User: The target is a bacterial ASCH domain-containing protein.

Target sequence: MTHTPPDPAGHKRHRPYRFGWYGDAGMGETLIQLILDGRKTASACPASEPEDIRAGETLVLIDKAGRERGRILVTRIETRRFDGFEAGLEGELGLPLERFREMFAAAEGRAPRPDEPMRVTHFELLP

Starting minibinder: MIVVRARWLAPNGRTVVGETFPADEAVRDGDNVRVRVGDESAVFPAESVQVRQLGNAPKVRRVR

In silico complex, binder last:
């Protein structure tokens, strides 16, 4: 397989926003489908995760193999303690909080602490 | 632990996908490397993949 990077001097591309990893038992695809169905309008990760996404940015939603699945507009980014998720984030994350705990553990190798600083990225699916 | 680093061009012909991840197996099969992680298998062109038997995998798994 050959690698052809974009031309950064002459062409801007919206940054990819990847869901899933090899060995994730279909979790990434589930999350993508929730977004495409309008049932997921936010994502969350540990605040320590290196990520430079900003409100107003358009992201290209991709699966683990790099297939483009849609585009999202980031509307708001906040930091919230994990124990503050029970006050209404389940509807925006698209899954019950216990499923989010399982996904956290699969990705991080540990359970989230109650006081875990979490970055929440709110978005809208673009047409 | 096996650590696989792969880079390939996505089906759209423009997006470069790259990942370094832990794997259970990586076996060369002709011009390809077949990789297994748990019950999932993936195939990468051999020229786009580096495989190491021991090493530290960078974090690529993300909760979202």
């Amino acid at each position: 397989m050959t690698h052809t990077p974009p031309d950064p001097a002459g062409h801007k591309r919206h940054r990819p926003y990847r869901f899933g990893w090899y060995g994730d038992a279909g979790m990434g695809e589930t999350l993508i489908q929730l977004i495409l169905d309008g049932r997921k309008t936010a994502s969350a990760c540990p605040a320590s995760e290196p990520e430079d996404i900003r409100a107003g940015e358009t992201l290209v939603l991709i699966d683990k193999a790099g297939r483009e699945r849609g585009r999202i507009l980031v509307t708001r980014i906040e930091t919230r303690r994990f124990d503050g998720f029970e006050a209404g984030l389940e509807g925006e994350l698209g899954l019950p909080l216990e499923r989010f705990r399982e996904m956290f553990a699969a990705a991080e190798g540990r359970a989230p602490r109650p006081d875990e600083p979490m970055r929440v990225t709110h978005f809208e699916l673009l047409p | 632990m096996i650590v696989v680093r792969a880079r390939w061009l996505a089906p759209n012909g423009r997006t470069v996908v790259g990942e370094t991840f832990p794997a259970d197996e990586a076996v060369r099969d002709g011009d390809n490397v077949r990789v297994r992680v748990g019950d999932e298998s993936a195939v990468f062109p051999a020229e786009s993949v580096q495989v190491r038997q021991l090493g530290n995998a960078p974090k690529v798994r993300r909760v979202r």

All structures and changes in binding here are predictions, not measurements. What does the binder swap E47Q do?

Expert: Predicted binding is essentially unchanged. Neither glutamate nor glutamine at this loop position stays in contact with the target, so the charge seems to matter little. The starting design remains the baseline.

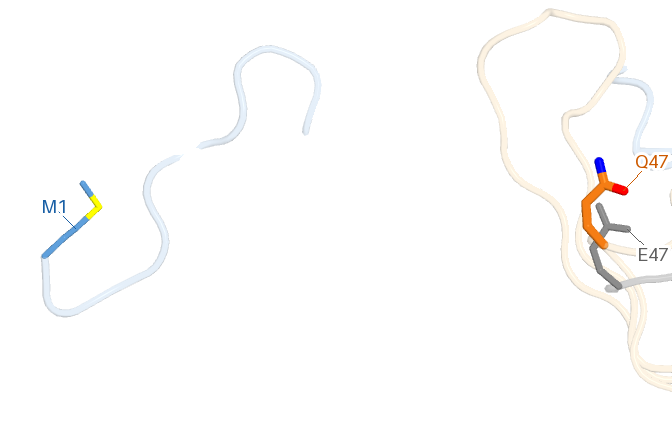
E47Q near target Met1, with the old side chain gray, the new one orange and the target blue. Throughout, dashed lines are the polar contacts of just the one model drawn; the text goes by what most predictions agree on, which may be fewer bonds.

User: What about V37R, E40N and R64M together?

Expert: This mutant is predicted to bind far more weakly and is dropped. In the baseline, strand residues Val37 and Glu40 lie against target Tyr22 and Gly23. Glu40 also forms a salt bridge with target Lys64, as the binder's terminal Arg64 does with target Glu51. Neutral replacements cannot keep those charge pairs, but the mutant has no reliable placement, and no single swap can be blamed.

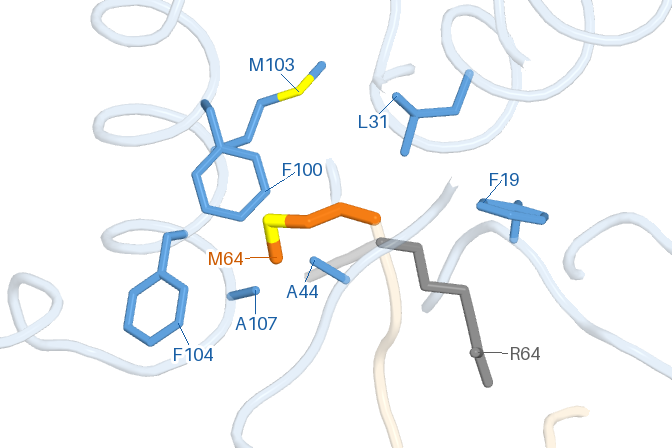
R64M with target Phe19, Phe100, Met103 and Phe104.

User: How does W8V fare?

Expert: It comes out about level in the prediction, so the baseline keeps Trp8. This first-strand tryptophan rests on target Ala65 and hydrogen bonds to its backbone, whereas valine only grazes Ala65 and Gly66. The large ring appears dispensable in this design.

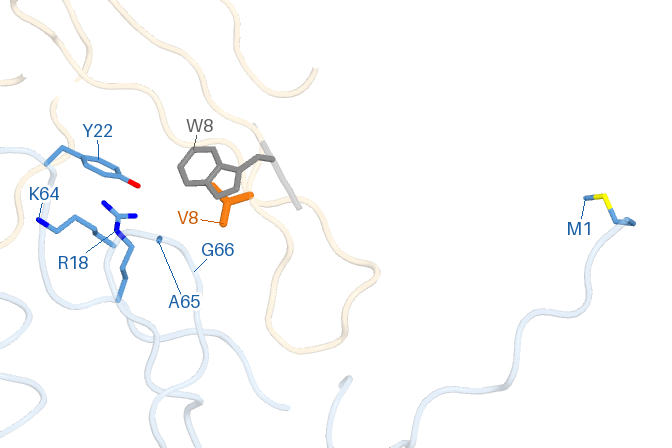
W8V with target Lys64, Ala65 and Gly66.

User: And V17A, E40L and R62L?

Expert: Predicted binding is reduced, and the baseline stands. Its strand residue Val17 touches target Gly66, while Glu40 and the tail's Arg62 pair with target Lys64 and Glu49, respectively. Leucines cannot form those salt bridges, which may explain the loss, although the mutant's own contacts are uncertain.

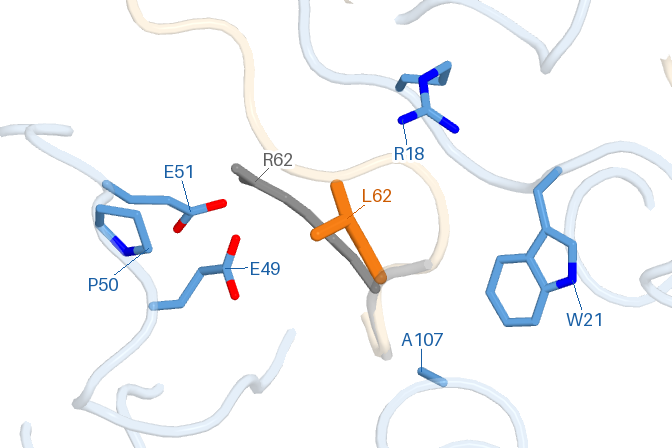
R62L with target Trp21, Glu49 and Glu51.

User: What happens with W8R, L9F and R62P?

Expert: The combination is predicted to diminish binding sharply and is set aside. It replaces the tryptophan on target Ala65 and the arginine paired with target Glu49; the binder's Leu9 has no lasting target contact. Proline might also restrict the tail's shape, but there is no dependable model of this complex to confirm that.

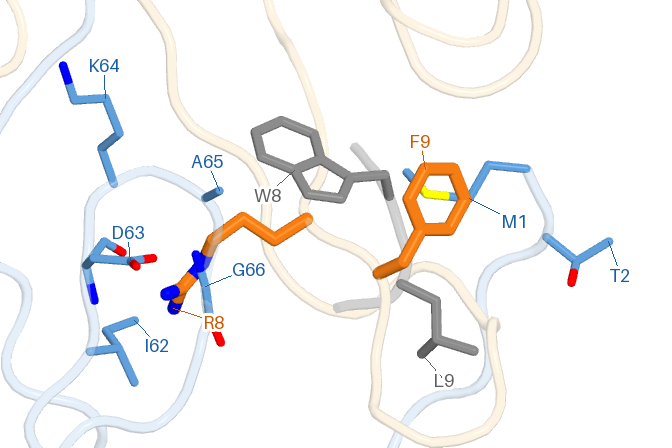
W8R and L9F overlaid on the earlier design's pose, near target Lys64, Ala65 and Gly66.

User: What does E19P do?

Expert: Predicted binding is improved, and this mutant becomes the baseline. In the second strand, Glu19 gives up a salt bridge with target Arg18, and proline settles against target Ala65. The binder shifts: its Arg61 gains a hydrogen bond to the backbone of target Ala106, and its Val63 trades target Met103 for Pro46 and Glu108, though its Arg64 loses a hydrogen bond to target Tyr17. The benefit may come from this reseating as much as from the proline's own contact.

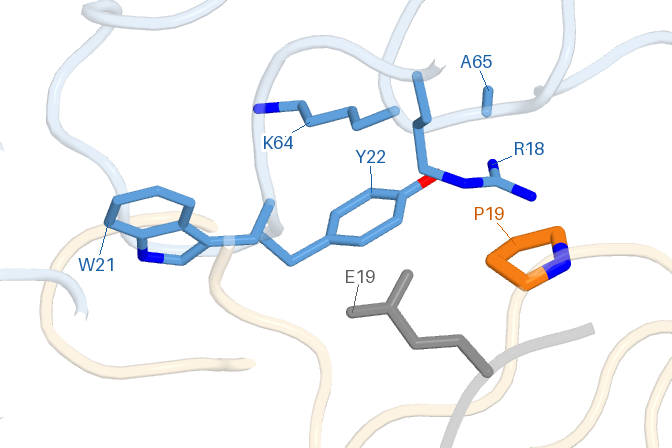
E19P with target Arg18, Tyr22 and Ala65.

User: How about E40L, R62A and V63A?

Expert: This mutant is far inferior by the score and is not kept. The baseline's Val63 nestles among target Cys45, Pro46, Phe100 and Phe104, a hydrophobic patch that alanine would fill less well. The swaps also remove the charges that pair with target Lys64 and Glu49. Any of these could contribute, and the new arrangement is unresolved.

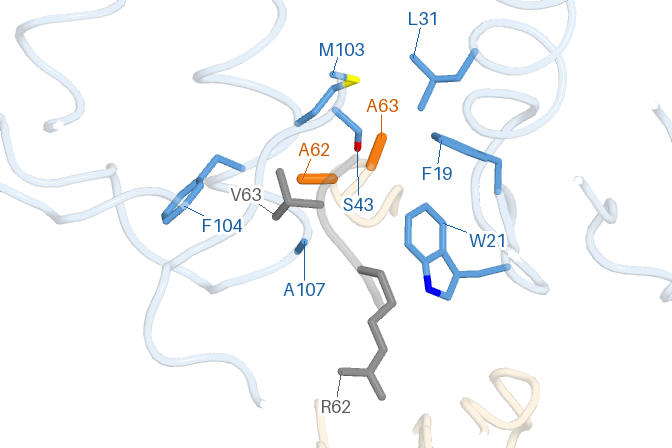
V63A and R62A with target Phe19, Trp21, Met103 and Phe104.

User: What about R64E alone?

Expert: Predicted binding is greatly reduced, so Arg64 stays. This arginine lies against target Tyr17 and Phe19, hydrogen bonds to the backbone of target Arg18 and pairs with target Glu51. Glutamate is shorter, cannot donate that hydrogen bond and would repel Glu51. That mismatch is a plausible cause, though the mutant cannot be placed with confidence.

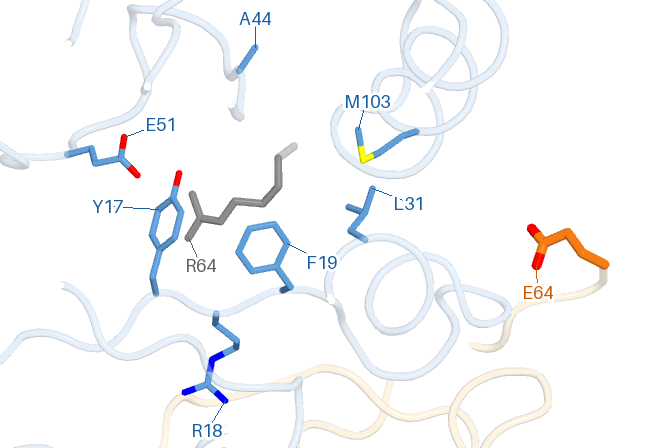
R64E overlaid on the earlier design's pose, with target Tyr17, Arg18, Phe19 and Glu51.

User: And P45R, V63K and R64Q?

Expert: They come out far behind in the prediction and are discarded. The binder's Pro45 only brushes target His3, but the tail swaps alter close contacts: lysine brings a charge to valine's hydrophobic site, and glutamine cannot keep the salt bridge to target Glu51. Without a trustworthy bound structure, these remain possible explanations.

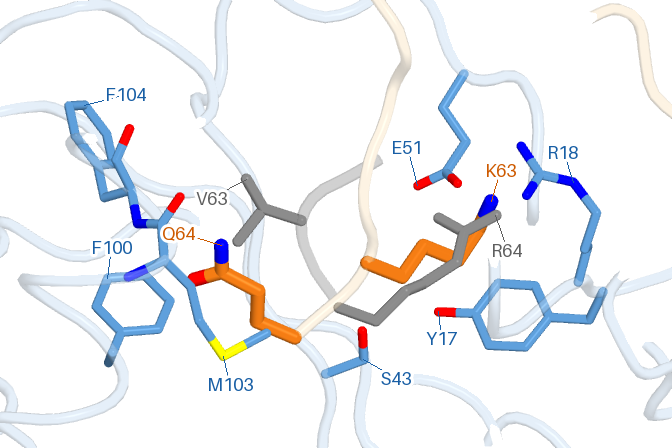
R64Q and V63K with target Tyr17, Glu51, Phe100 and Phe104.

User: What is the effect of R14F?

Expert: The mutant is predicted to bind much more weakly, so the baseline keeps Arg14. This second-strand residue has no persistent target contact in the baseline, and the mutant's position on the target is uncertain. The contacts do not explain the loss.

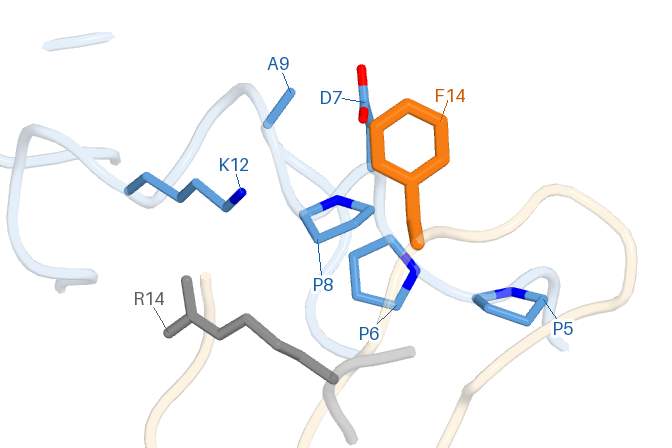
R14F overlaid on the earlier design's pose, near target Pro6, Asp7 and Pro8.

User: What about A6V, G55A and R62H?

Expert: Together they are predicted to boost binding greatly, and all three join Pro19 in the baseline. His62 stays against target Glu49, with a hydrogen bond replacing arginine's salt bridge. Binder positions 6, in a strand, and 55, in a loop, make no steady contact with the target before or after. Valine suits strands and alanine is less flexible than glycine, so they might steady the binder, but no swap can be credited alone.

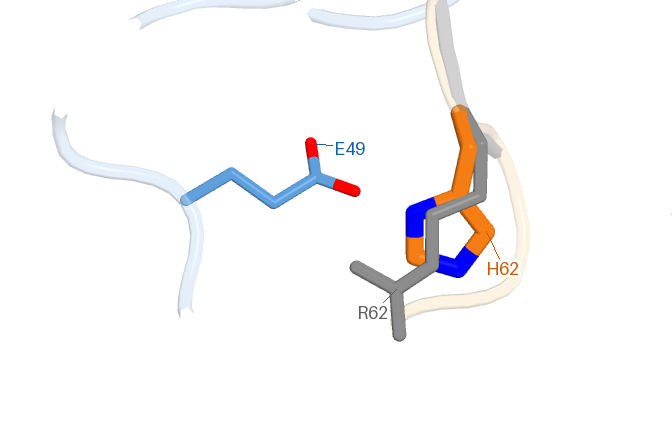
R62H with target Glu49.

User: How does V17P do?

Expert: It comes out ahead in the prediction and is carried forward. By now the binder's Val17 has no stable target contact, and proline makes none either. Elsewhere, binder Glu40 regains its packing against target Gly23. Proline may act indirectly by constraining the second strand.

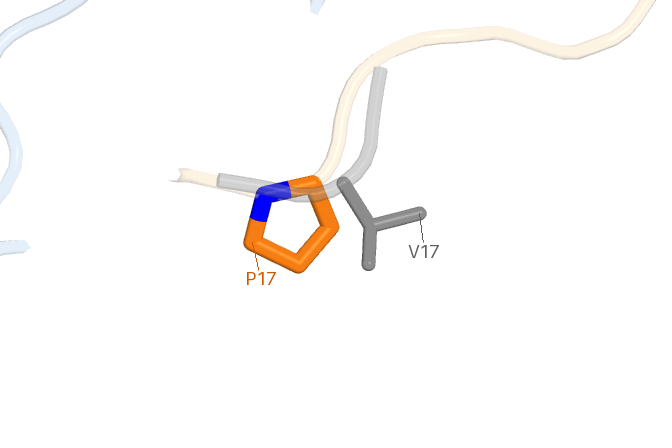
V17P, with no target residue close enough to be drawn.

User: And P19L, F21M and F44L?

Expert: This mutant is inferior by the score, leaving the baseline as it is. All three original strand residues touch target Tyr22. Leu19 and Met21 still reach it, but Leu44 loses both Tyr22 and target His3. The binder also shifts, and its Trp8 loses contact with target Pro5 and Pro6 and its hydrogen bond to Ala65. The original rings may fit around Tyr22 better than flexible chains do, though their roles are not separated.

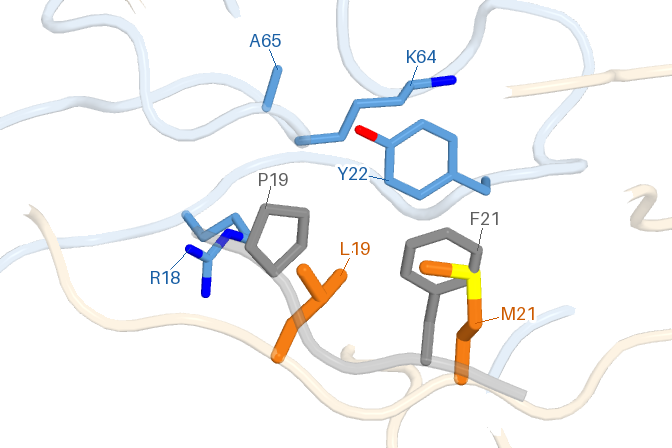
P19L and F21M with target Arg18, Tyr22 and Ala65.

User: What do F21M, E40P and R64Y do?

Expert: Predicted binding is sharply reduced, and none is adopted. They remove the binder's aromatic ring beside target Tyr22 and the charges that meet target Lys64 and Glu51. Proline could also disturb the fifth strand, but the modelled complex is too uncertain to say.

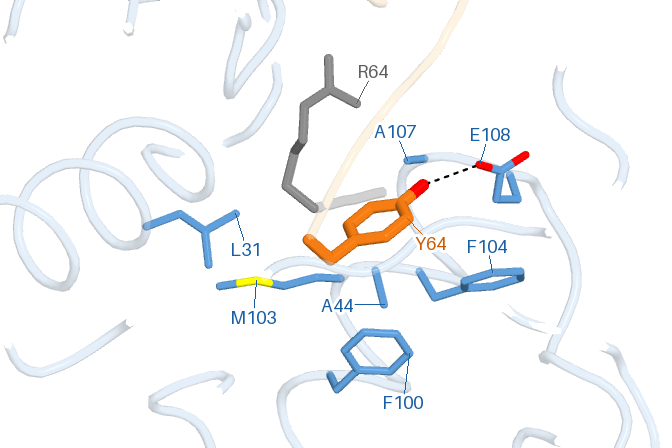
R64Y in the triple mutant, with target Phe100, Phe104 and Glu108.

User: What if R64Y is the only swap?

Expert: It too is predicted to bind far more weakly and is rejected. Tyr64 keeps the backbone hydrogen bonds to target Lys40 and Ala44, but its ring moves to target Phe100, Met103, Phe104 and Ala107, with a hydrogen bond to Glu108. Binder Arg61 also loses its hold on target Trp21 and Ala106. The new packing apparently cannot replace arginine's interactions with target Tyr17, Arg18, Phe19 and Glu51.

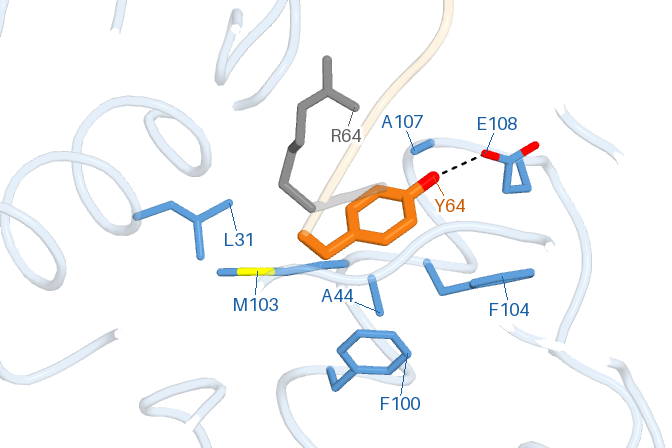
R64Y alone, with target Phe100, Met103, Phe104 and Glu108.

User: How about E40Y, F44Y and R64Y?

Expert: These swaps fall far behind in the prediction, so the baseline holds. Tyrosines cannot reproduce the salt bridges to target Lys64 and Glu51, and Tyr44 adds a hydroxyl where phenylalanine meets target His3 and Tyr22. No clear binding arrangement emerges. R64Y could account for the loss by itself, so this says little about the other swaps.

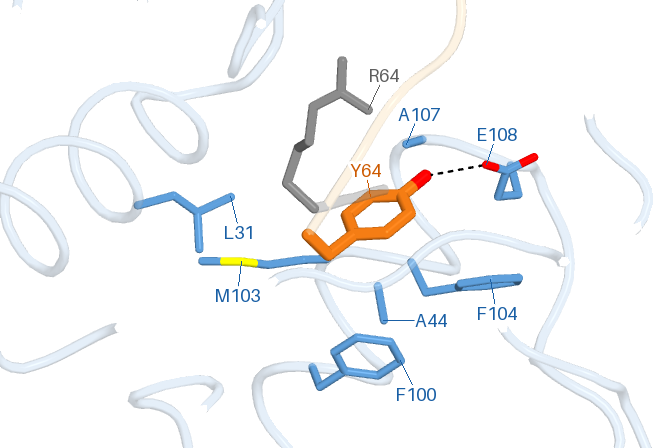
R64Y in the three-tyrosine mutant, with target Leu31, Ala44 and Phe104.

User: What happens with W8N, R61V and V63T?

Expert: They are predicted to diminish binding greatly and are left out. The baseline's Trp8 now lies along target His3 through Pro6, a stretch that asparagine fails to engage. Val61 still touches target Trp21 and Ala107 but loses the hydrogen bond to Ala106, while Thr63 brings a polar hydroxyl to the hydrophobic patch. Binder Val43 also loses its backbone bond to target Met1. The cost may be shared among the swaps.

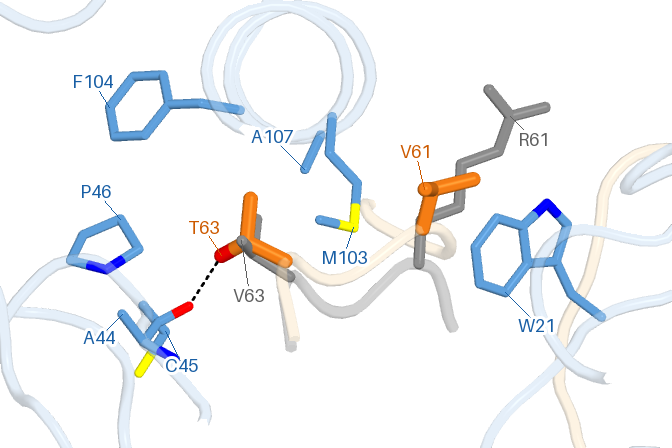
V63T and R61V with target Trp21, Cys45, Phe104 and Ala107.

User: And V63A by itself?

Expert: Predicted binding is much reduced, so Val63 is retained. Alanine leaves the patch formed by target Cys45, Pro46, Phe100 and Phe104 and moves to Tyr17 and Phe19, where the binder's Arg64 sits in the baseline. That arginine now pairs with target Glu108. Valine's branched side chain seems to hold the tail in register.

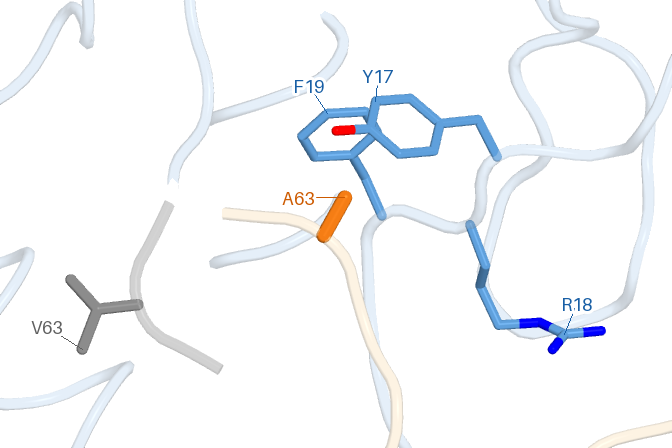
V63A with target Tyr17, Arg18 and Phe19, the old binder overlaid on the new pose.

User: What about E40D, K59R and H62Y?

Expert: The mutant is far inferior by the score and is not taken up. Asp40 keeps the salt bridge to target Lys64 and the hydrogen bond to Gly23, but the shorter side chain no longer packs against target Tyr22 and Gly23. Arg59 pairs with target Glu49 instead of Glu108, and Tyr62 touches Glu49 without histidine's hydrogen bond. Reach and geometry seem to matter even when charge is preserved, though the swaps are not tested separately.

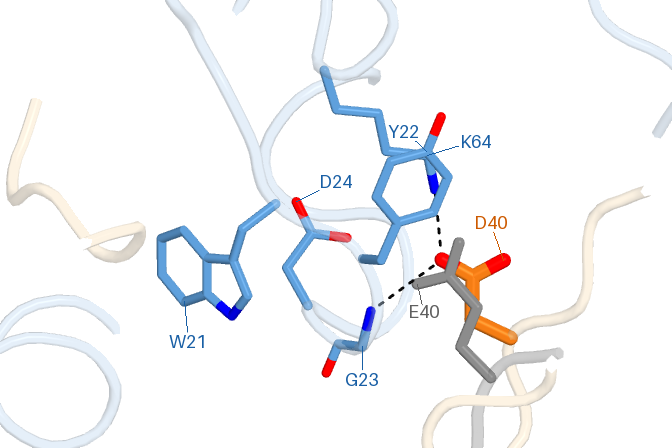
E40D with target Tyr22, Gly23, Asp24 and Lys64.

User: Which design is best overall?

Expert: The one carrying A6V, V17P, E19P, G55A and R62H. It is predicted to bind far more tightly than the start, with a confidently modelled interface.

Final sequence: MIVVRVRWLAPNGRTVPGPTFPADEAVRDGDNVRVRVGDESAVFPAESVQVRQLANAPKVRHVR

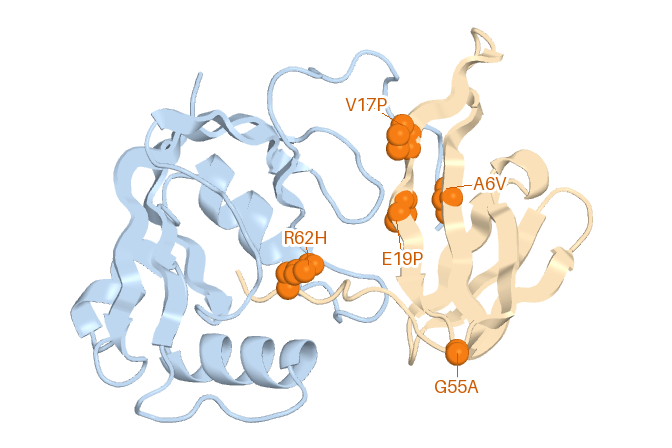
The whole final complex, with the target pale blue, the binder pale orange and side chains that differ from the start as orange spheres.

User: What does this target want from a binder?

Expert: The predictions favor a tail with valine at position 63, filling the hydrophobic patch at target Cys45, Pro46, Phe100 and Phe104, and arginine at 64, lying against target Tyr17 and Phe19 while pairing with Glu51. Single swaps support both. Beside them, the best design has hydrogen-bonding side chains, Arg61 for the backbone of target Ala106 and His62 for target Glu49, while Lys59 pairs with target Glu108.

On the binder's strands, they favor a nonpolar surround for target Tyr22, made of Pro19, Phe21, Val37, Ala42 and Phe44, with Glu40 reaching target Lys64. Of these, only Pro19 is tested alone. Binder Trp8 covers the target's N-terminal stretch, although valine does about as well in the starting design. Binder Pro17 and Arg14 are also preferred, for reasons direct contacts do not reveal.

The predictions argue against shrinking the binder's Val63, making its Arg64 acidic or aromatic, and putting phenylalanine at 14. More tentatively, since the evidence comes from combined swaps, they disfavor a polar residue at 63 and shortening or neutralizing Glu40.